An aspartate lies on one strand of YceD, just ahead of a proline, a valine and an isoleucine, placing a negative charge beside a run of nonpolar side chains. It belongs to the site addressed here by a 72-residue, three-helix minibinder. The target is the large ribosomal RNA subunit accumulation protein YceD from Gammaproteobacteria. Nothing was tested at the bench: all structures and effects on binding were computed.

Target sequence: MQRQPLPKMVEARKFATAGCEVSAAVPVSALPRFVEGLATDSGVVDVDLQFFRDEQGFFRVAGKAVSNVEVFCQRCLEAMPVDLQADFELAIVWNDEQAKALPKSLDPVILGDEPLNLYDLVQDELILNTPFVNYHPEADCSVKLAEFNPEVEQQEGTESQEGGESPFSVLGQLFPKK

Starting binder: SKRIIKLIEQVQPLMIEIAEIEGKDPEKMKKIKMIIRQMLQKVGKVAGKDEEKVIEIISDMVKKVKKVLKEN

In silico complex, binder last:
Amino acid sequence: MQRQPLPKMVEARKFATAGCEVSAAVPVSALPRFVEGLATDSGVVDVDLQFFRDEQGFFRVAGKAVSNVEVFCQRCLEAMPVDLQADFELAIVWNDEQAKALPKSLDPVILGDEPLNLYDLVQDELILNTPFVNYHPEADCSVKLAEFNPEVEQQEGTESQEGGESPFSVLGQLFPKK
Amino acid sequence: SKRIIKLIEQVQPLMIEIAEIEGKDPEKMKKIKMIIRQMLQKVGKVAGKDEEKVIEIISDMVKKVKKVLKEN
């Protein structure tokens, strides 16, 4: 039992009251919205979560998600490795009004009576922490900066290269695909 | 659909502007990340179920991020 699978649904407020910790691994391929921004779906995400009640009585989840993945270079459109680390501290609240009442330092998770989907939480935090701009170091890139035209290359590359190369990749991950 | 395409056209210049301030304005970046996080969470609850709601949520995110980008 070296690594546990990530639980999909947890009773987040009960977990916070109990001070539960989750230490798990999840395949990148099990995170379809995150995969939309990647060159491949290979790899593993290592997840550590701590649920707790803070001194002010807020229900909290603090976490870290770490993975080495591949994204497309936005200059040459070839795959490049990137190390991702998402660190997050969130407060579990019932609705938008409670979210607005939080101290500015705390980010909300709006959750009613339903259990918390940990796969969605982890995906969203990884997406949020994927760099908006991905280029090889200039020495390693097959396209030199002087020849690079993001509008022209993006148009040509986007048609032949599916993936999260452009600023659009985050948005594409959010729409249903049929 | 056409509404999704129009929405993508609004988001593209926004993401470029966000990339330009990344590493330069930590306070704005923090606010923008909070707005995007809320959008992602809300969309995750309705994605595949209600396209009109998804468009609404993303449009609201665009509006809020634009407001933050205009702040001094």

Each round edited the working design, meaning the best binder so far, and was judged against it.

## Round 1: position 37

Once lysine was introduced in place of the binder's Arg37, predicted binding became far weaker. From helix 2, the arginine had formed salt bridges with the target's Asp107 and Glu125 while resting against Leu90 and Leu128. With lysine, the binder could not be placed reliably. Both residues are positive, so charge alone seemed insufficient: arginine's broad, flat guanidinium group probably spanned the acids in a way lysine's amine could not. The edit was dropped.

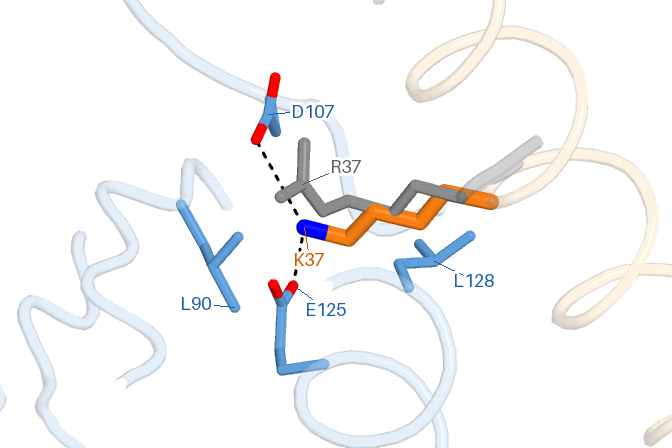
Lysine in place of Arg37 near the target's Leu90, Asp107, Glu125 and Leu128, with the old side chain gray, the new one orange and target residues blue. Dashes in these pictures mark polar contacts in a single prediction; the text goes by what most predictions agree on, which may be fewer bonds.

## Round 2: positions 8, 12, 33 and 41

The variant with proline in place of Ile8, leucine in place of Gln12, arginine in place of Lys33 and serine in place of Gln41 was predicted to bind less tightly. Position 8 lost the target's Leu171, and position 41 gave up Val109 for a glancing touch on Asp124. Leu12 reached the target's Phe132, while position 33 remained marginal. The binder shifted, and its Ile4 left Phe175. Proline may have disturbed helix 1, but no single edit could be blamed, and none was kept.

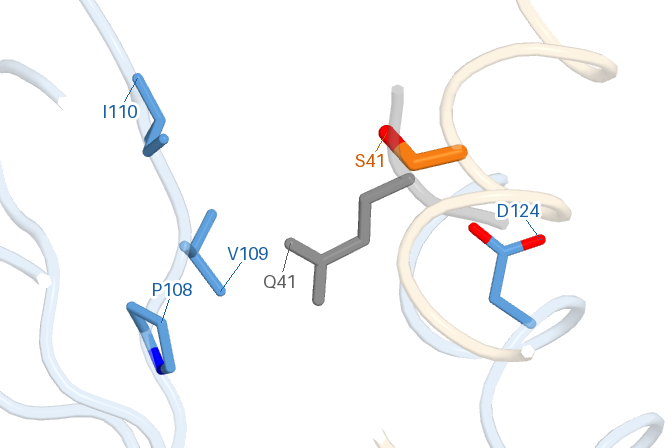
Serine in place of Gln41, with the target's Pro108, Val109, Ile110 and Asp124.

## Round 3: position 44

Arginine in place of Gly44 was affinity-enhancing in the model. Glycine, with no side chain, had offered no stable contact from this part of helix 2. Arginine lay against the target's Arg33 and Asp120 and formed salt bridges with Asp120 and Asp124. Filling the space and pairing with the acids apparently outweighed the nearby positive charge of Arg33. This variant became the working design.

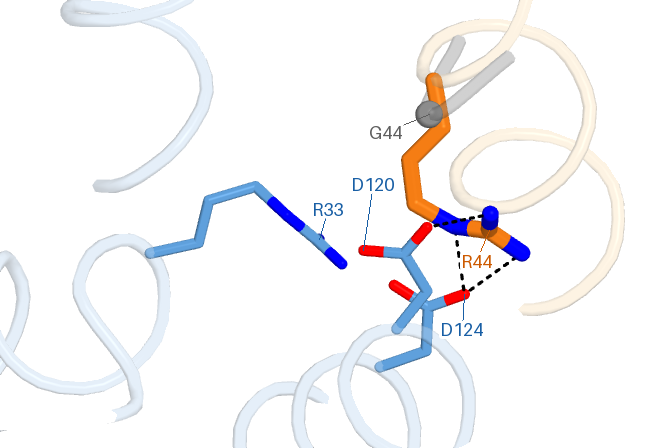
Arginine in place of Gly44, with the target's Arg33, Asp120 and Asp124.

## Round 4: position 5

For asparagine in place of Ile5, the computed verdict was neutral. Neither side chain kept hold of the target from this spot on helix 1, which probably explains why trading a nonpolar residue for a polar one mattered so little. Ile5 stayed.

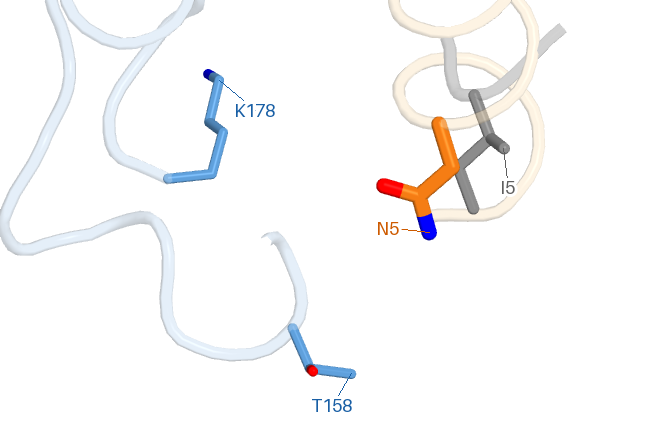
Asparagine in place of Ile5, with the target's Thr158 and Lys178.

## Round 5: position 42

With arginine in place of Lys42, the binder was predicted to be neither tighter nor weaker. The lysine had paired with the target's Asp96 in the starting complex but had no persistent partner in the working design, and arginine found none either. The binder moved and its Ile8 regained Leu171, without evident benefit. Lys42 was retained.

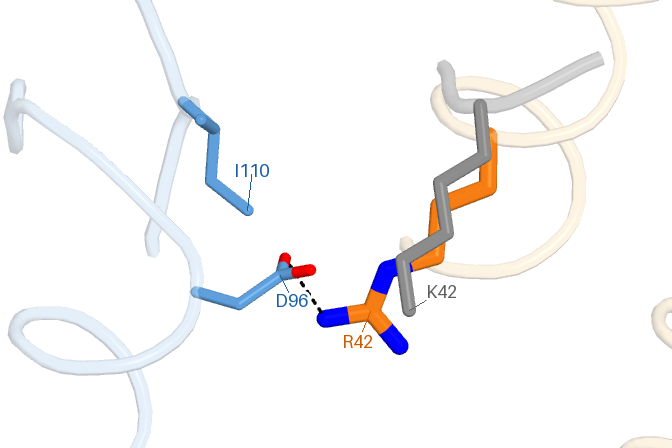
Arginine in place of Lys42, with the target's Asp96 and Ile110.

## Round 6: position 8

The variant carrying methionine in place of Ile8 was expected to bind about as tightly as the working design. Isoleucine had no lasting contact there, whereas the longer, flexible methionine reached the target's Leu171 and Phe175. The added nonpolar contact brought no clear gain, for reasons the structure left open, and the edit was set aside.

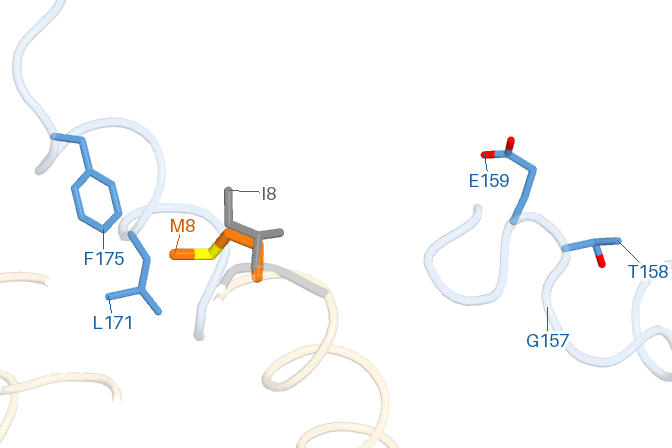
Methionine in place of Ile8, with target residues including Leu171 and Phe175.

## Round 7: positions 7, 37, 40 and 41

Together, phenylalanine in place of Leu7, lysine in place of Arg37, isoleucine in place of Leu40 and phenylalanine in place of Gln41 sharply reduced predicted affinity. Leu7 had been off the interface, but Leu40 had leaned on the target's Asp124, Gln41 on Val109, and Arg37 had bridged Asp107 and Glu125. No trustworthy arrangement emerged for the variant. Since Lys37 alone had done the same in round 1, little could be learned about the other edits. All were discarded.

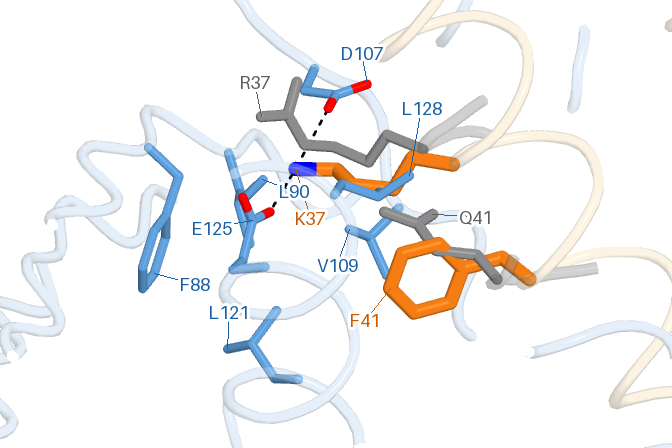
Lysine in place of Arg37 and phenylalanine in place of Gln41, with target residues including Asp107, Val109 and Glu125.

## Round 8: position 12

The modelled verdict on methionine in place of Gln12 was neutral. The binder settled differently, but neither residue engaged the target consistently, so the extra hydrophobicity on helix 1 seemed to go unused. Gln12 remained.

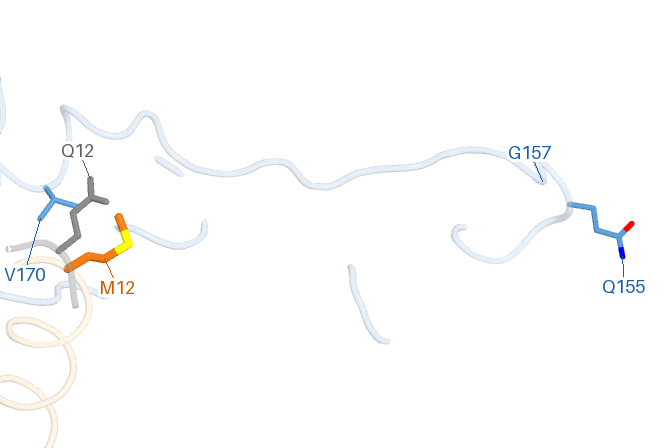
Methionine in place of Gln12, with the target's Gln155, Gly157 and Val170.

## Round 9: positions 18, 40, 44 and 51

Once the binder carried methionine in place of Ile18, glutamate in place of Leu40, lysine in place of Arg44 and phenylalanine in place of Glu51, its predicted binding was much weaker. Met18 preserved contact with the target's Phe132 and Phe168, and Phe51 only grazed Leu174. Glu40 touched Val170 but brought a negative charge close to Asp124. Lys44 kept the salt bridge to Asp124 and lost Asp120, while the binder's Gln38 lost its hydrogen bond to the Pro108 backbone. Repulsion at position 40 was a plausible cause, though it was not isolated. The working design stood.

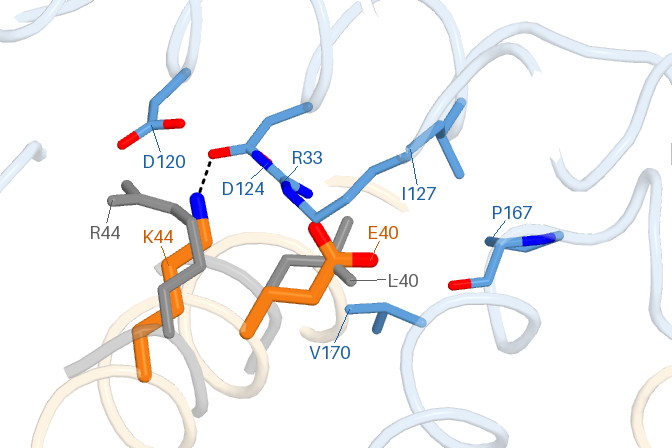
Lysine in place of Arg44 and glutamate in place of Leu40, with target residues including Arg33, Asp120 and Asp124.

## Round 10: positions 34, 38, 44 and 54

The variant with arginine in place of Met34, leucine in place of Gln38, isoleucine in place of Arg44 and leucine in place of Val54 was predicted to bind more tightly. Met34 had simply touched the target's Asp107. Arg34 formed a salt bridge with it, lay against Pro108 and donated hydrogen bonds to the backbone of Ala99 and Leu106. Leu38 exchanged glutamine's hydrogen bond for nonpolar contact spanning Pro108 and Ile110. On helix 3, Leu54 reached Leu174 and Phe175, where the shorter valine had lacked a firm contact.

Ile44 gave up arginine's salt bridges but still sat against the target's Arg33 and Asp120, without the clash of like charges. That suggested filling this space might matter as much as pairing charges. The binder also repositioned, with its Glu22 and Lys33 gaining hydrogen bonds to the backbone of Val133 and Leu128, respectively. The gain could be credited only to the group, and all four edits entered the working design.

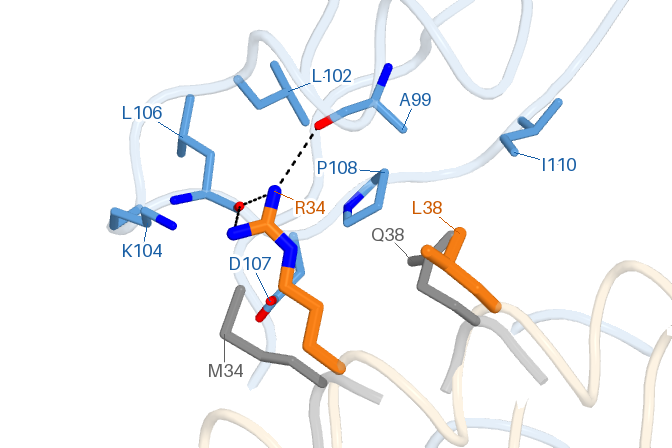
Arginine in place of Met34 and leucine in place of Gln38, with target residues including Ala99, Leu106, Asp107, Pro108 and Ile110.

## Round 11: position 14

Methionine in place of Leu14 was computed to be affinity-neutral. Neither residue held on to the target, and although the binder's Ile18 slipped off Phe168, that loss appeared tolerable. Leu14 was kept.

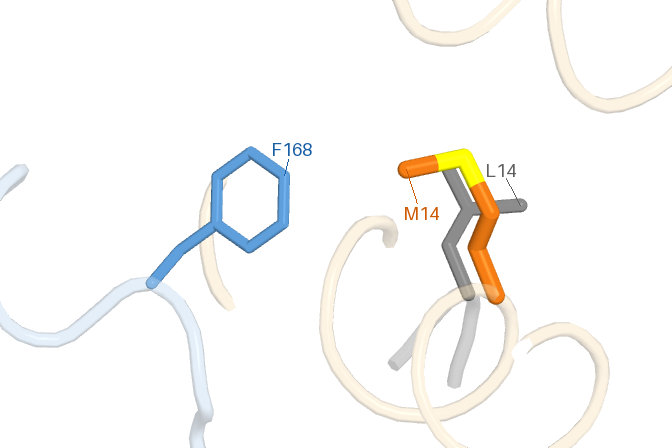
Methionine in place of Leu14, with the target's Phe168.

## Round 12: positions 15, 41, 42 and 54

For phenylalanine in place of Met15, glutamate in place of Gln41, arginine in place of Lys42 and proline in place of Leu54, the predicted verdict was strongly unfavorable. Phe15 added the target's Phe132 and Pro167 to the existing Phe168 contact, and Arg42 preserved a salt bridge to Asp96 that lysine had regained. Gln41, however, had by now been hydrogen-bonding to the backbone of both Pro108 and Ile110. Glutamate, lacking the amide's donor group, kept only Ile110. Pro54 lost Leu174 and may have bent helix 3. Either edit could have contributed, and the whole set was rejected.

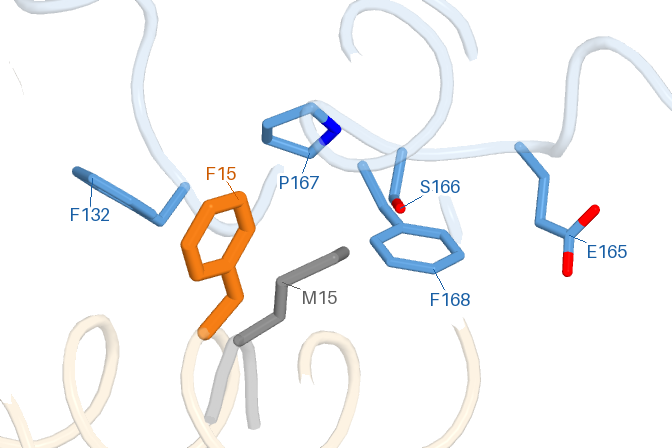
Phenylalanine in place of Met15, with target residues including Phe132, Pro167 and Phe168.

## Round 13: position 58

Once valine stood in place of Ile58, modelled binding was essentially unchanged. Though a carbon shorter, valine still met the target's Leu171 and Phe175 from helix 3, so either branched side chain seemed adequate. Ile58 stayed.

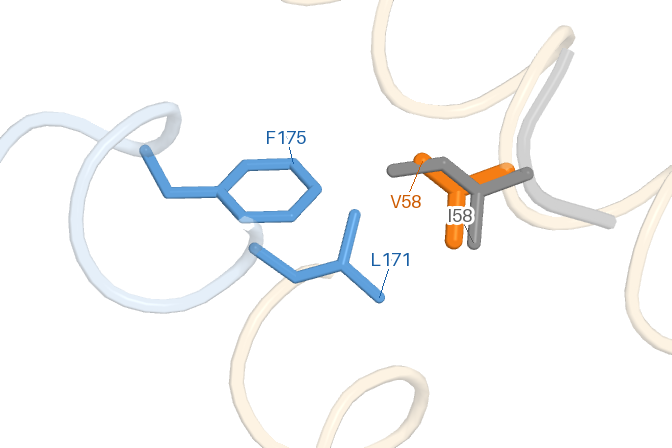
Valine in place of Ile58, with the target's Leu171 and Phe175.

## Round 14: position 41

The variant with tryptophan in place of Gln41 was predicted to bind far less tightly. The indole ring contacted the target's Val109, Leu116 and Leu121, but the hydrogen bonds to the Pro108 and Ile110 backbone vanished. The binder's Arg34 switched from Ala99 to Lys104, and its Leu54 lost Leu174. Nonpolar bulk apparently could not replace an amide that both donates and accepts hydrogen bonds along a strand. Gln41 was retained.

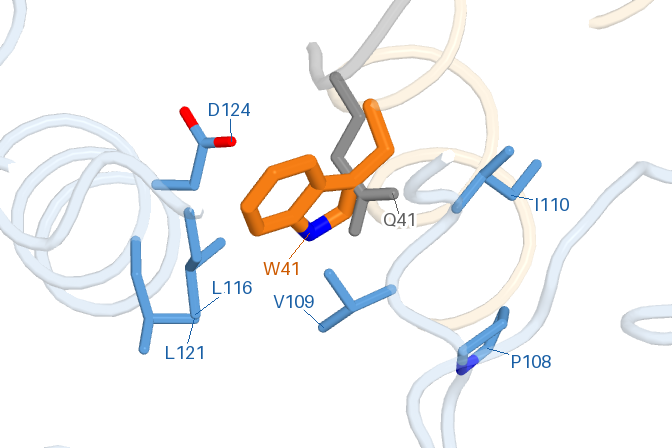
Tryptophan in place of Gln41, with target residues including Pro108, Val109, Ile110, Leu116 and Leu121.

## Round 15: position 15

Glutamate in place of Met15 was affinity-neutral by prediction. It kept methionine's contact with the target's Phe168 and added a hydrogen bond to Ser166, which perhaps offset the cost of bringing a charge beside the ring. The edit was not adopted.

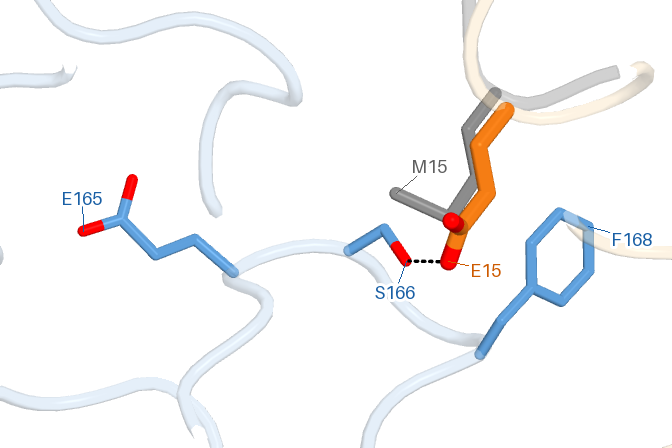
Glutamate in place of Met15, with the target's Glu165, Ser166 and Phe168.

## The final design and its target

The best design overall came from round 10. It differed from the start by Arg34, Leu38, Ile44 and Leu54, and was predicted to bind far better, with a confidently modelled interface.

Final binder: SKRIIKLIEQVQPLMIEIAEIEGKDPEKMKKIKRIIRLMLQKVIKVAGKDEEKLIEIISDMVKKVKKVLKEN

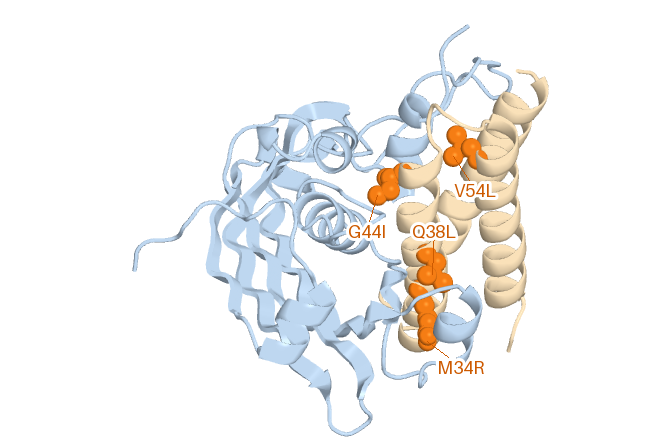
The whole final complex, with the target pale blue, the binder pale orange and side chains that differ from the start as orange spheres.

The predictions favored an interface centered on the binder's helix 2. The clearest preferences were arginine at 37, bridging the target's Asp107 and Glu125, and glutamine at 41, bonding to the backbone of Pro108 and Ile110. Position 44 did better with a side chain reaching the target's Arg33 and Asp120 than with glycine. Arginine at 34 beside Asp107, leucine at 38 over Pro108 and Ile110, and leucine at 54 against Leu174 and Phe175 were favored as a set with isoleucine at 44. Around this center, nonpolar residues at binder positions 11, 18 and 58 covered the target's Phe132, Phe168, Leu171 and Phe175.

Single edits at binder positions 5, 8, 12, 14, 15, 42 and 58 made little predicted difference. The predictions argued most clearly against lysine at 37 and tryptophan at 41. More tentatively, since these appeared only in combinations, they discouraged prolines within the helices, serine or glutamate at 41, and an acid at 40 facing the target's Asp124.